A binder for this site on the SCP2 domain-containing protein from a Thermoplasmata archaeon faced a mixed chemical problem. The largely helical surface placed acidic side chains and basic ones close to exposed leucines, isoleucines and a methionine. Covering nonpolar groups is generally favorable, but any charge covered along with them loses its water and needs a partner instead.

The target sequence was: MTVEEELALLVDRFNRRAETNPAVSDELSDLERTIRLRLTDEGTYAVDLRGGRLGGLRTSATGPADITITTDVATFHGLVRKDLGPMKAIFSQKLKIEGSLDDKLLFRRLL

The starting antibody Fv was: VH: QVQLQQSGAELAKPGASVNLSCKASGYTFKGLYIHWVKQRPGQGLEWIGYIYVGAGTTSYNQQFKDKATLTADKSSSTAYMQLSRLTYEDSSVYYCARPLDQSRPWLLQLAVWGTGTTVTVSS VL: DVLMTQIPLSLPVSLGDQASISCRSSQNHGDNSWLIVVEWYLQKPGQSPKLLIYKTSNRHSGVPDRFSGSGSGTDFTLKISRVEAEDLGVYYCFQNFLDPYTFGSGTKLEIK

A model of the two together, with the target as the first chain:
Amino acid sequence: MTVEEELALLVDRFNRRAETNPAVSDELSDLERTIRLRLTDEGTYAVDLRGGRLGGLRTSATGPADITITTDVATFHGLVRKDLGPMKAIFSQKLKIEGSLDDKLLFRRLL
Amino acid sequence: QVQLQQSGAELAKPGASVNLSCKASGYTFKGLYIHWVKQRPGQGLEWIGYIYVGAGTTSYNQQFKDKATLTADKSSSTAYMQLSRLTYEDSSVYYCARPLDQSRPWLLQLAVWGTGTTVTVSS
Amino acid sequence: DVLMTQIPLSLPVSLGDQASISCRSSQNHGDNSWLIVVEWYLQKPGQSPKLLIYKTSNRHSGVPDRFSGSGSGTDFTLKISRVEAEDLGVYYCFQNFLDPYTFGSGTKLEIK
Repeated sequence: MTVEEELALLVDRFNRRAETNPAVSDELSDLERTIRLRLTDEGTYAVDLRGGRLGGLRTSATGPADITITTDVATFHGLVRKDLGPMKAIFSQKLKIEGSLDDKLLFRRLL
Repeated sequence: QVQLQQSGAELAKPGASVNLSCKASGYTFKGLYIHWVKQRPGQGLEWIGYIYVGAGTTSYNQQFKDKATLTADKSSSTAYMQLSRLTYEDSSVYYCARPLDQSRPWLLQLAVWGTGTTVTVSS
Repeated sequence: DVLMTQIPLSLPVSLGDQASISCRSSQNHGDNSWLIVVEWYLQKPGQSPKLLIYKTSNRHSGVPDRFSGSGSGTDFTLKISRVEAEDLGVYYCFQNFLDPYTFGSGTKLEIK
């Protein structure tokens, strides 16, 4: 699978969880955020959080973002396949998160 | 103004169960997260877990997973905690508390506390 | 579990003194240490805990500006610039970063 296809898969997984879990939908329904994924050995992508769901997946995303996640393709594949936990990736410094403190804490909740 | 009203003191024997309640009064547009905290006499605070009242979703401190059961009644905005198989170690004050901002509960910020319910386990 | 170690356990003061309470996390996470934020609570005798500081340094509404919080990584501090009688009680730090959430052991602020 390509990076774009894997990212679309993660977006779909999140949206399905949000549809079946009212807590997630209620918590996030009033938020609008742009989340950027920067892969150091591939490219840059973005998605939007709006109405408790992710959408607007785009490539070559160099515009402004509220949260920027920086990693490499190998780590990203591990996260998609669930071979690597998100918190473990963060703690081992394989995944860097940039944004305001409030937005970083929001990202922590989404994991 | 939101307040948390906790049920009255409980006296129970070892091996029994008790049910504690925490009723939110005031206004809640979106569900309500209720956290529970234990304090033994003269001791510090221990986080037990939380419940999201809107859907009954729970999270537990592993130390309390087999001791405490959290439930909720959405229509009355009431959270409940059952303590089972009581021992003398369970004699404590039990607080409920909720986040400051119900729309951003991941920030936590337990700004509203109940007055606590004293549970006394004696034979 | 994340252990929150408070120092000192007891802090005798005179009214008007400056007071300083330390809280140390057992976890340090490199470049992502910013994920660890603490809250500070005051429990006066016979009362429920009250929120003082959240997100390490933000005062909750109604908390006097003589209270300040600071820190990052593993080391966090609550300072009271001029202790008043209403400040006496037990102070707890609290981490909400990793499950289970944990309180510090408490620091009793009391008159000499």

Residues were numbered sequentially along each chain, without an antibody numbering scheme. Binder residues are labelled heavy or light, and the rest belong to the target. All structures were predicted, and every effect on binding was a computed judgment of the modelled interface, not a measurement.

In the starting design, which served as the current lead until bettered, the heavy chain faced the helix bearing Asp26 and Glu27 and reached across to Asp102. The light chain lay over the region from Met87 to Arg108.

The heavy Tyr33Phe mutant was predicted to bind far more weakly. The tyrosine had rested against Glu27 and hydrogen bonded to it, whereas the mutant could not be placed reliably on the target. Because the swap removed only a hydroxyl, that group was probably needed to satisfy a carboxylate partly shielded from water.

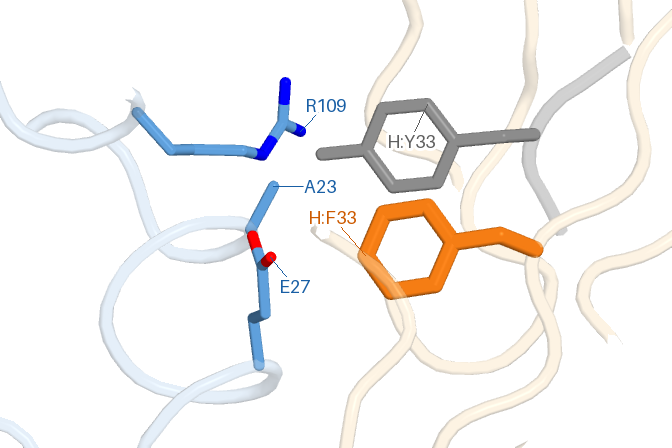
Heavy Tyr33Phe is shown with Ala23, Glu27 and Arg109, with the old side chain gray, the new one orange and target residues blue. These views use one predicted model apiece and draw its polar contacts as dashes; a bond that most other predictions lack is treated as absent in the text.

Heavy Tyr33Phe + heavy Pro105Ala + light Leu35Glu was also predicted to bind much more weakly, and its position on the target was uncertain. Heavy Pro105 had lain against Glu27, and the backbone of light Leu35 had hydrogen bonded to Arg108. Losing the tyrosine hydroxyl could explain the result alone, so the other swaps could not be judged.

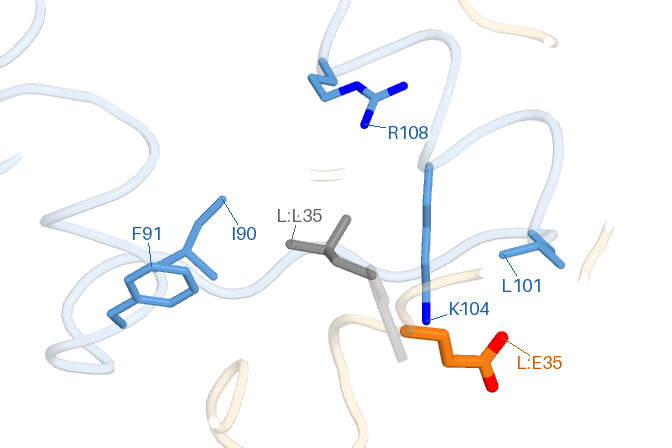
Light Leu35Glu is shown with Ile90, Phe91, Leu101, Lys104 and Arg108.

With light Phe97Trp, predicted binding was essentially unchanged, and the starting design was retained. The phenylalanine had touched Met87, Phe91 and Arg108. Tryptophan kept Phe91 and Arg108 but gave up Met87, while heavy Trp106 lost contact with Leu31. The position apparently accepted a larger ring without profiting from it.

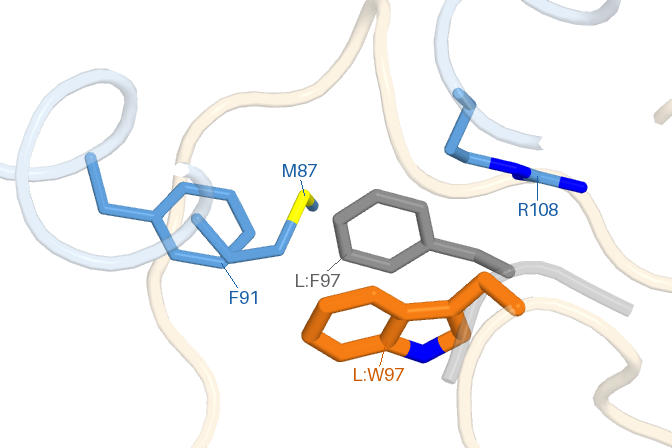
Light Phe97Trp is shown with Met87, Phe91 and Arg108.

Far weaker binding was predicted for heavy Tyr33Lys + heavy Tyr52Asp + light Asp31Gly, which gave no dependable model of the complex. Heavy Tyr52 had covered Ala23 and Asp26 and hydrogen bonded to the latter, while light Asp31 had only grazed Gln93. An aspartate near Asp26 would invite repulsion, and a flexible lysine might not replace the tyrosine ring beside Glu27, but the effects were inseparable.

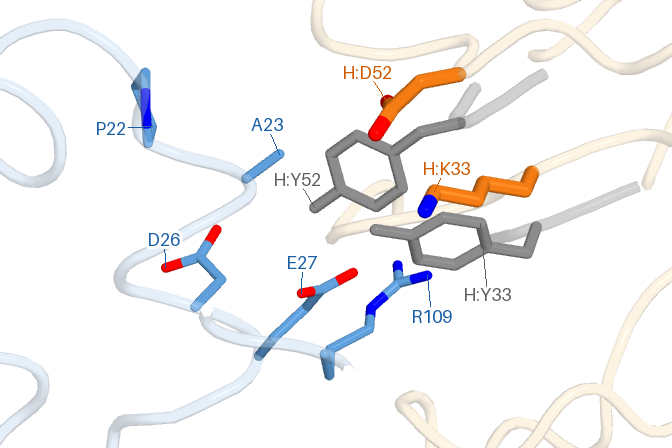
Heavy Tyr33Lys and heavy Tyr52Asp are shown with Pro22, Ala23, Asp26, Glu27 and Arg109.

Light Ser33Asp + Trp34Phe + Leu98Gly was predicted to bind more tightly and became the current lead. The serine had made no lasting contact, but the aspartate formed a salt bridge with Lys104. Light Phe34 kept the tryptophan's contacts with Ile97 and Lys104, added Ile90 and Arg108, and hydrogen bonded to Arg108 through its backbone. The glycine surrendered the leucine's contact with Phe91, and light Val37 eased away from Leu101. The smaller ring may have seated the loop better, although no swap could be credited individually.

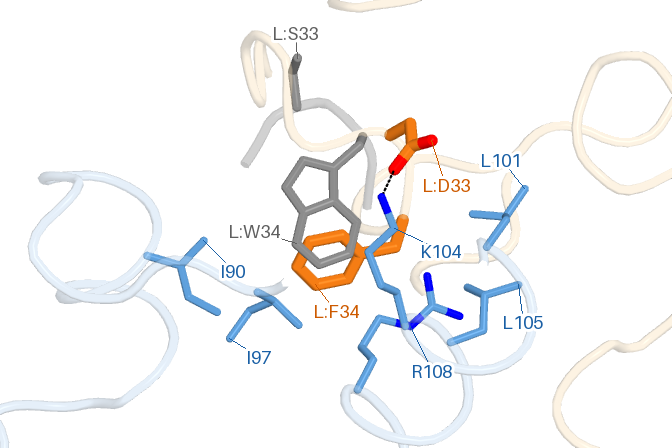
Light Trp34Phe and Ser33Asp are shown with Ile90, Ile97, Leu101, Lys104, Leu105 and Arg108, the old binder superimposed on the new pose.

For heavy Thr57Leu + light Leu35Glu + light Val37Arg, the prediction was much weaker binding, with no trustworthy placement. Heavy Thr57 had only brushed Asn21. In the current lead, light Leu35 lay against Met87 and Phe91, and light Val37 was just within reach of Leu101 and Leu105. Putting charges beside these nonpolar residues was a plausible but unisolated cause.

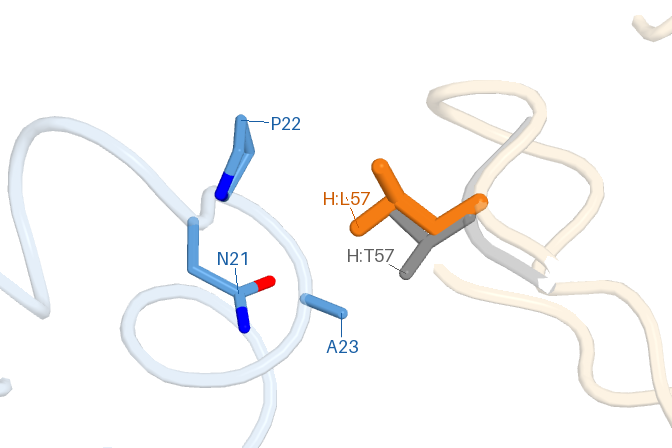
Heavy Thr57Leu is shown with Asn21, Pro22 and Ala23, the mutant superimposed on the earlier design's pose.

Heavy Arg104Pro was predicted to bind more weakly than the current lead. The arginine had formed a salt bridge with Asp102, whereas proline made no persistent contact, and the backbone hydrogen bond from light Asn96 to Arg108 also disappeared. The missing charge was a likely cause, though proline could also have constrained the loop.

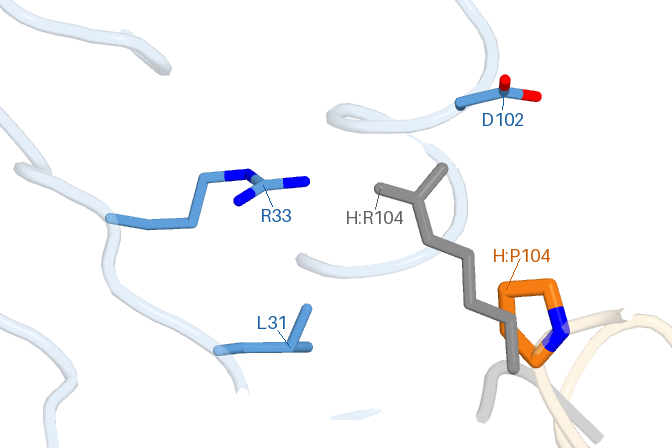
Heavy Arg104Pro is shown with Leu31, Arg33 and Asp102.

The mutant heavy Tyr52Leu + light Phe34Leu + light Leu35Gln was predicted to bind far more weakly, and no reliable complex emerged. It removed the hydroxyl that had bonded to Asp26, the ring that had lain among Ile90, Ile97, Lys104 and Arg108, and the nonpolar side chain facing Met87 and Phe91. Any of these losses could have contributed.

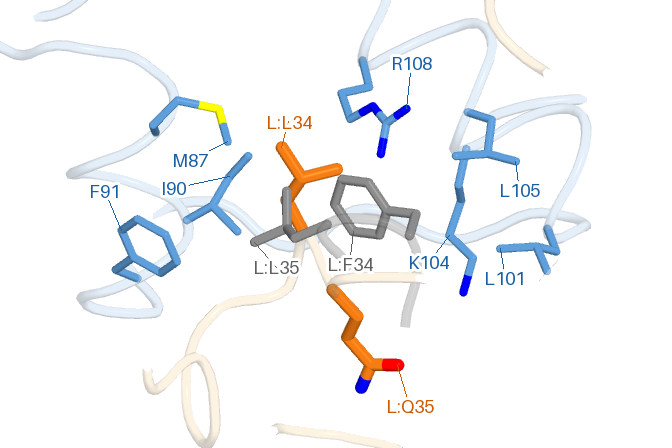
Light Phe34Leu and Leu35Gln are shown with Met87, Ile90, Phe91, Leu101, Lys104, Leu105 and Arg108, the mutant superimposed on the earlier design's pose.

Weaker binding was predicted for heavy Tyr52Trp. The indole still covered Ala23 and Asp26, but the hydrogen bond to Asp26 was gone, as was one between heavy Lys30 and Ser29. Aromatic bulk thus seemed insufficient here without a suitably placed donor for the carboxylate.

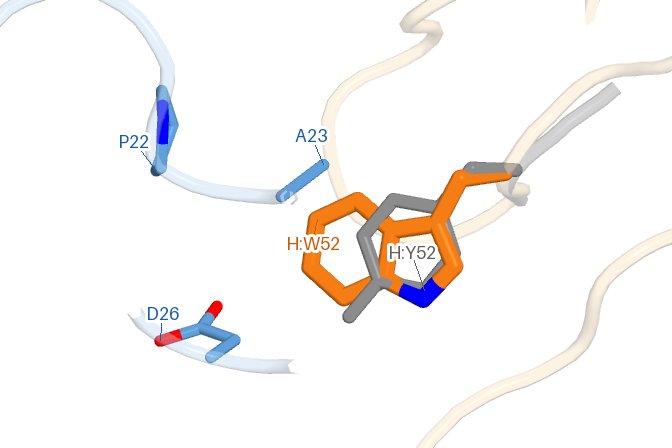
Heavy Tyr52Trp is shown with Pro22, Ala23 and Asp26.

Heavy Arg104Lys left predicted binding about the same and was not carried forward. Lysine preserved the salt bridge with Asp102. Together with the proline result, this suggested that the position needed a positive charge on a long side chain, with no particular requirement for a guanidinium group.

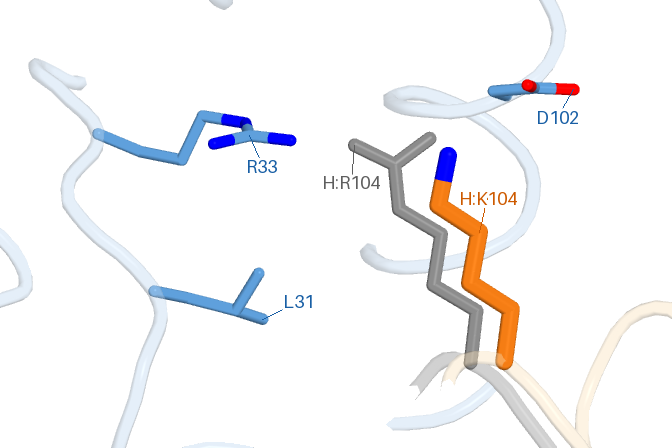
Heavy Arg104Lys is shown with Leu31, Arg33 and Asp102.

Light Asp33Thr was predicted to bind more tightly, and this mutant took over as the current lead. The salt bridge with Lys104 vanished, the threonine merely skimmed Met87, and the binder shifted on the target. Light Phe34 gained Met87 and Leu111 while losing Lys104 and its backbone bond to Arg108. Light Leu35 picked up Lys104, and heavy Lys30 lost its bond to Ser29. Releasing the salt bridge may have let the ring settle into more nonpolar surroundings, since the threonine's own contact explained little.

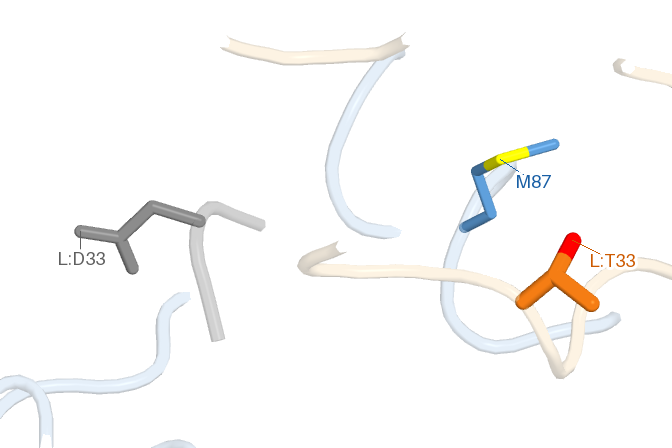
Light Asp33Thr is shown with Met87, the old binder superimposed on the new pose.

Light Thr33Asp + Ile36Gly + His60Phe was predicted to bind more weakly. The restored aspartate touched Leu101 and paired with Lys104 again, and the binder moved. Light Phe34 left Met87 and Leu111 for Lys104 and Leu105 and regained its backbone bond to Arg108, while heavy Trp106 lost contact with Leu28. The glycine gave up a marginal contact with Arg108, and neither residue at light 60 engaged the target steadily. This reversal fitted the idea that aspartate held the loop in a poorer arrangement, although the other swaps may have contributed.

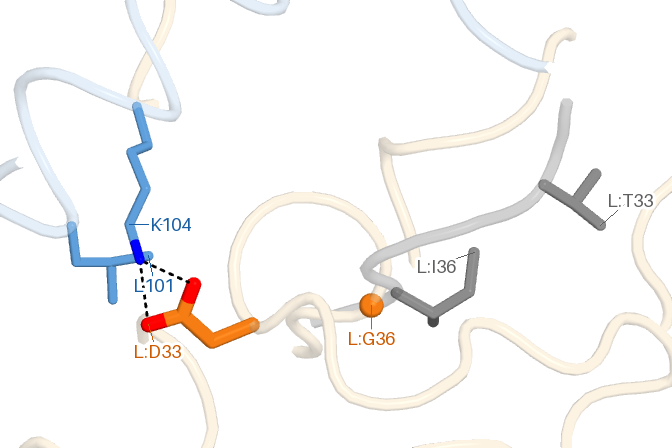
Light Thr33Asp and Ile36Gly are shown with Leu101 and Lys104, the old binder superimposed on the new pose.

Tighter binding was predicted for heavy Gly31Leu, which became the current lead. Where glycine had made no stable contact, leucine lay against Asp26 and Glu27. Heavy Tyr33 no longer pressed against Glu27 but kept its hydrogen bond, and heavy Trp106 lost Leu28. Even acidic residues offer methylene and backbone surface, which the leucine probably covered while the tyrosines satisfied the carboxylates.

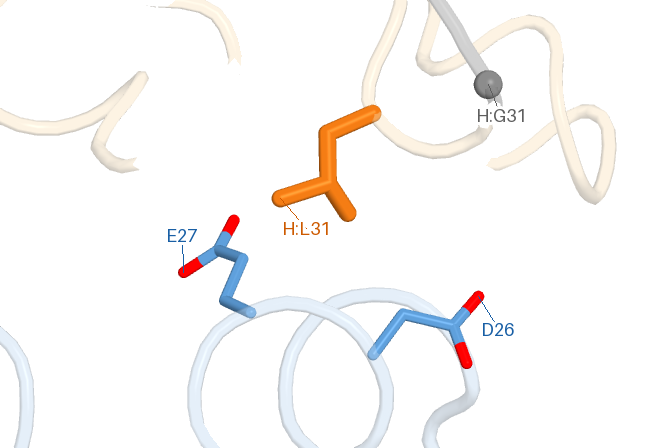
Heavy Gly31Leu is shown with Asp26 and Glu27, the old binder superimposed on the new pose.

The light Lys55Tyr mutant was predicted to bind far more weakly and could not be positioned with confidence. The lysine had lain along Leu101 and Leu105 and formed a salt bridge with Asp102. Its slender hydrocarbon stem and charged tip apparently suited this mixed patch in a way that a bulky, neutral ring could not.

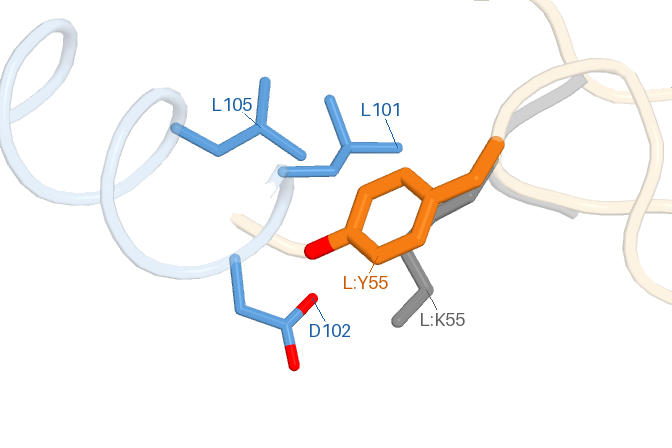
Light Lys55Tyr is shown with Leu101, Asp102 and Leu105, the mutant superimposed on the earlier design's pose.

The best design overall carried heavy Gly31Leu and light Ser33Thr + Trp34Phe + Leu98Gly relative to the start. It was predicted to bind far more tightly than the starting antibody, with a confidently modelled interface.

Its sequence was: VH: QVQLQQSGAELAKPGASVNLSCKASGYTFKLLYIHWVKQRPGQGLEWIGYIYVGAGTTSYNQQFKDKATLTADKSSSTAYMQLSRLTYEDSSVYYCARPLDQSRPWLLQLAVWGTGTTVTVSS VL: DVLMTQIPLSLPVSLGDQASISCRSSQNHGDNTFLIVVEWYLQKPGQSPKLLIYKTSNRHSGVPDRFSGSGSGTDFTLKISRVEAEDLGVYYCFQNFGDPYTFGSGTKLEIK

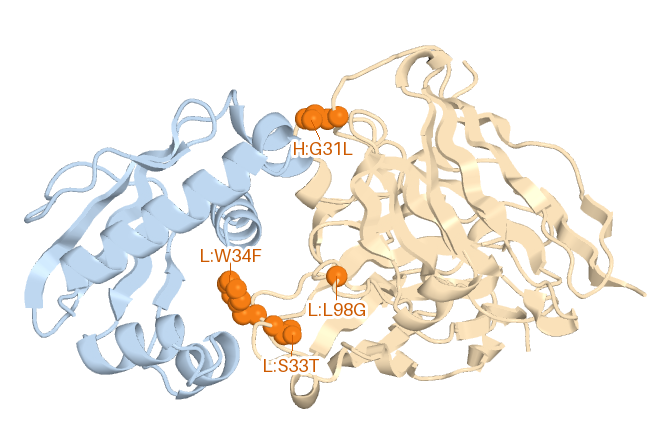
The whole final complex is shown with the target pale blue, the binder pale orange and side chains differing from the start as orange spheres.

Overall, the predictions favored specific partners for the target's carboxylates: tyrosine at heavy 33 for Glu27, tyrosine at heavy 52 for Asp26, and, for Asp102, lysine at light 55 with arginine or lysine at heavy 104. Leucine at heavy 31 added useful cover beside the tyrosines. Heavy Trp106, never varied, spanned Glu27, Leu31, Leu106 and Arg109, while the backbones of light Leu35 and Asn96 bonded to Arg108.

On the nonpolar side, the favored arrangement set light Phe34 among Pro86, Met87, Ile90, Ile97 and Leu111, with threonine preferred to aspartate at light 33 and either phenylalanine or tryptophan at light 97. The predictions argued against removing the tyrosine hydroxyls or the positive charges facing Asp102, and against pursuing a Lys104 salt bridge at the expense of nonpolar contact. Polar or charged residues at light 35 and 37 also appeared unfavorable, though they were tested only alongside other swaps.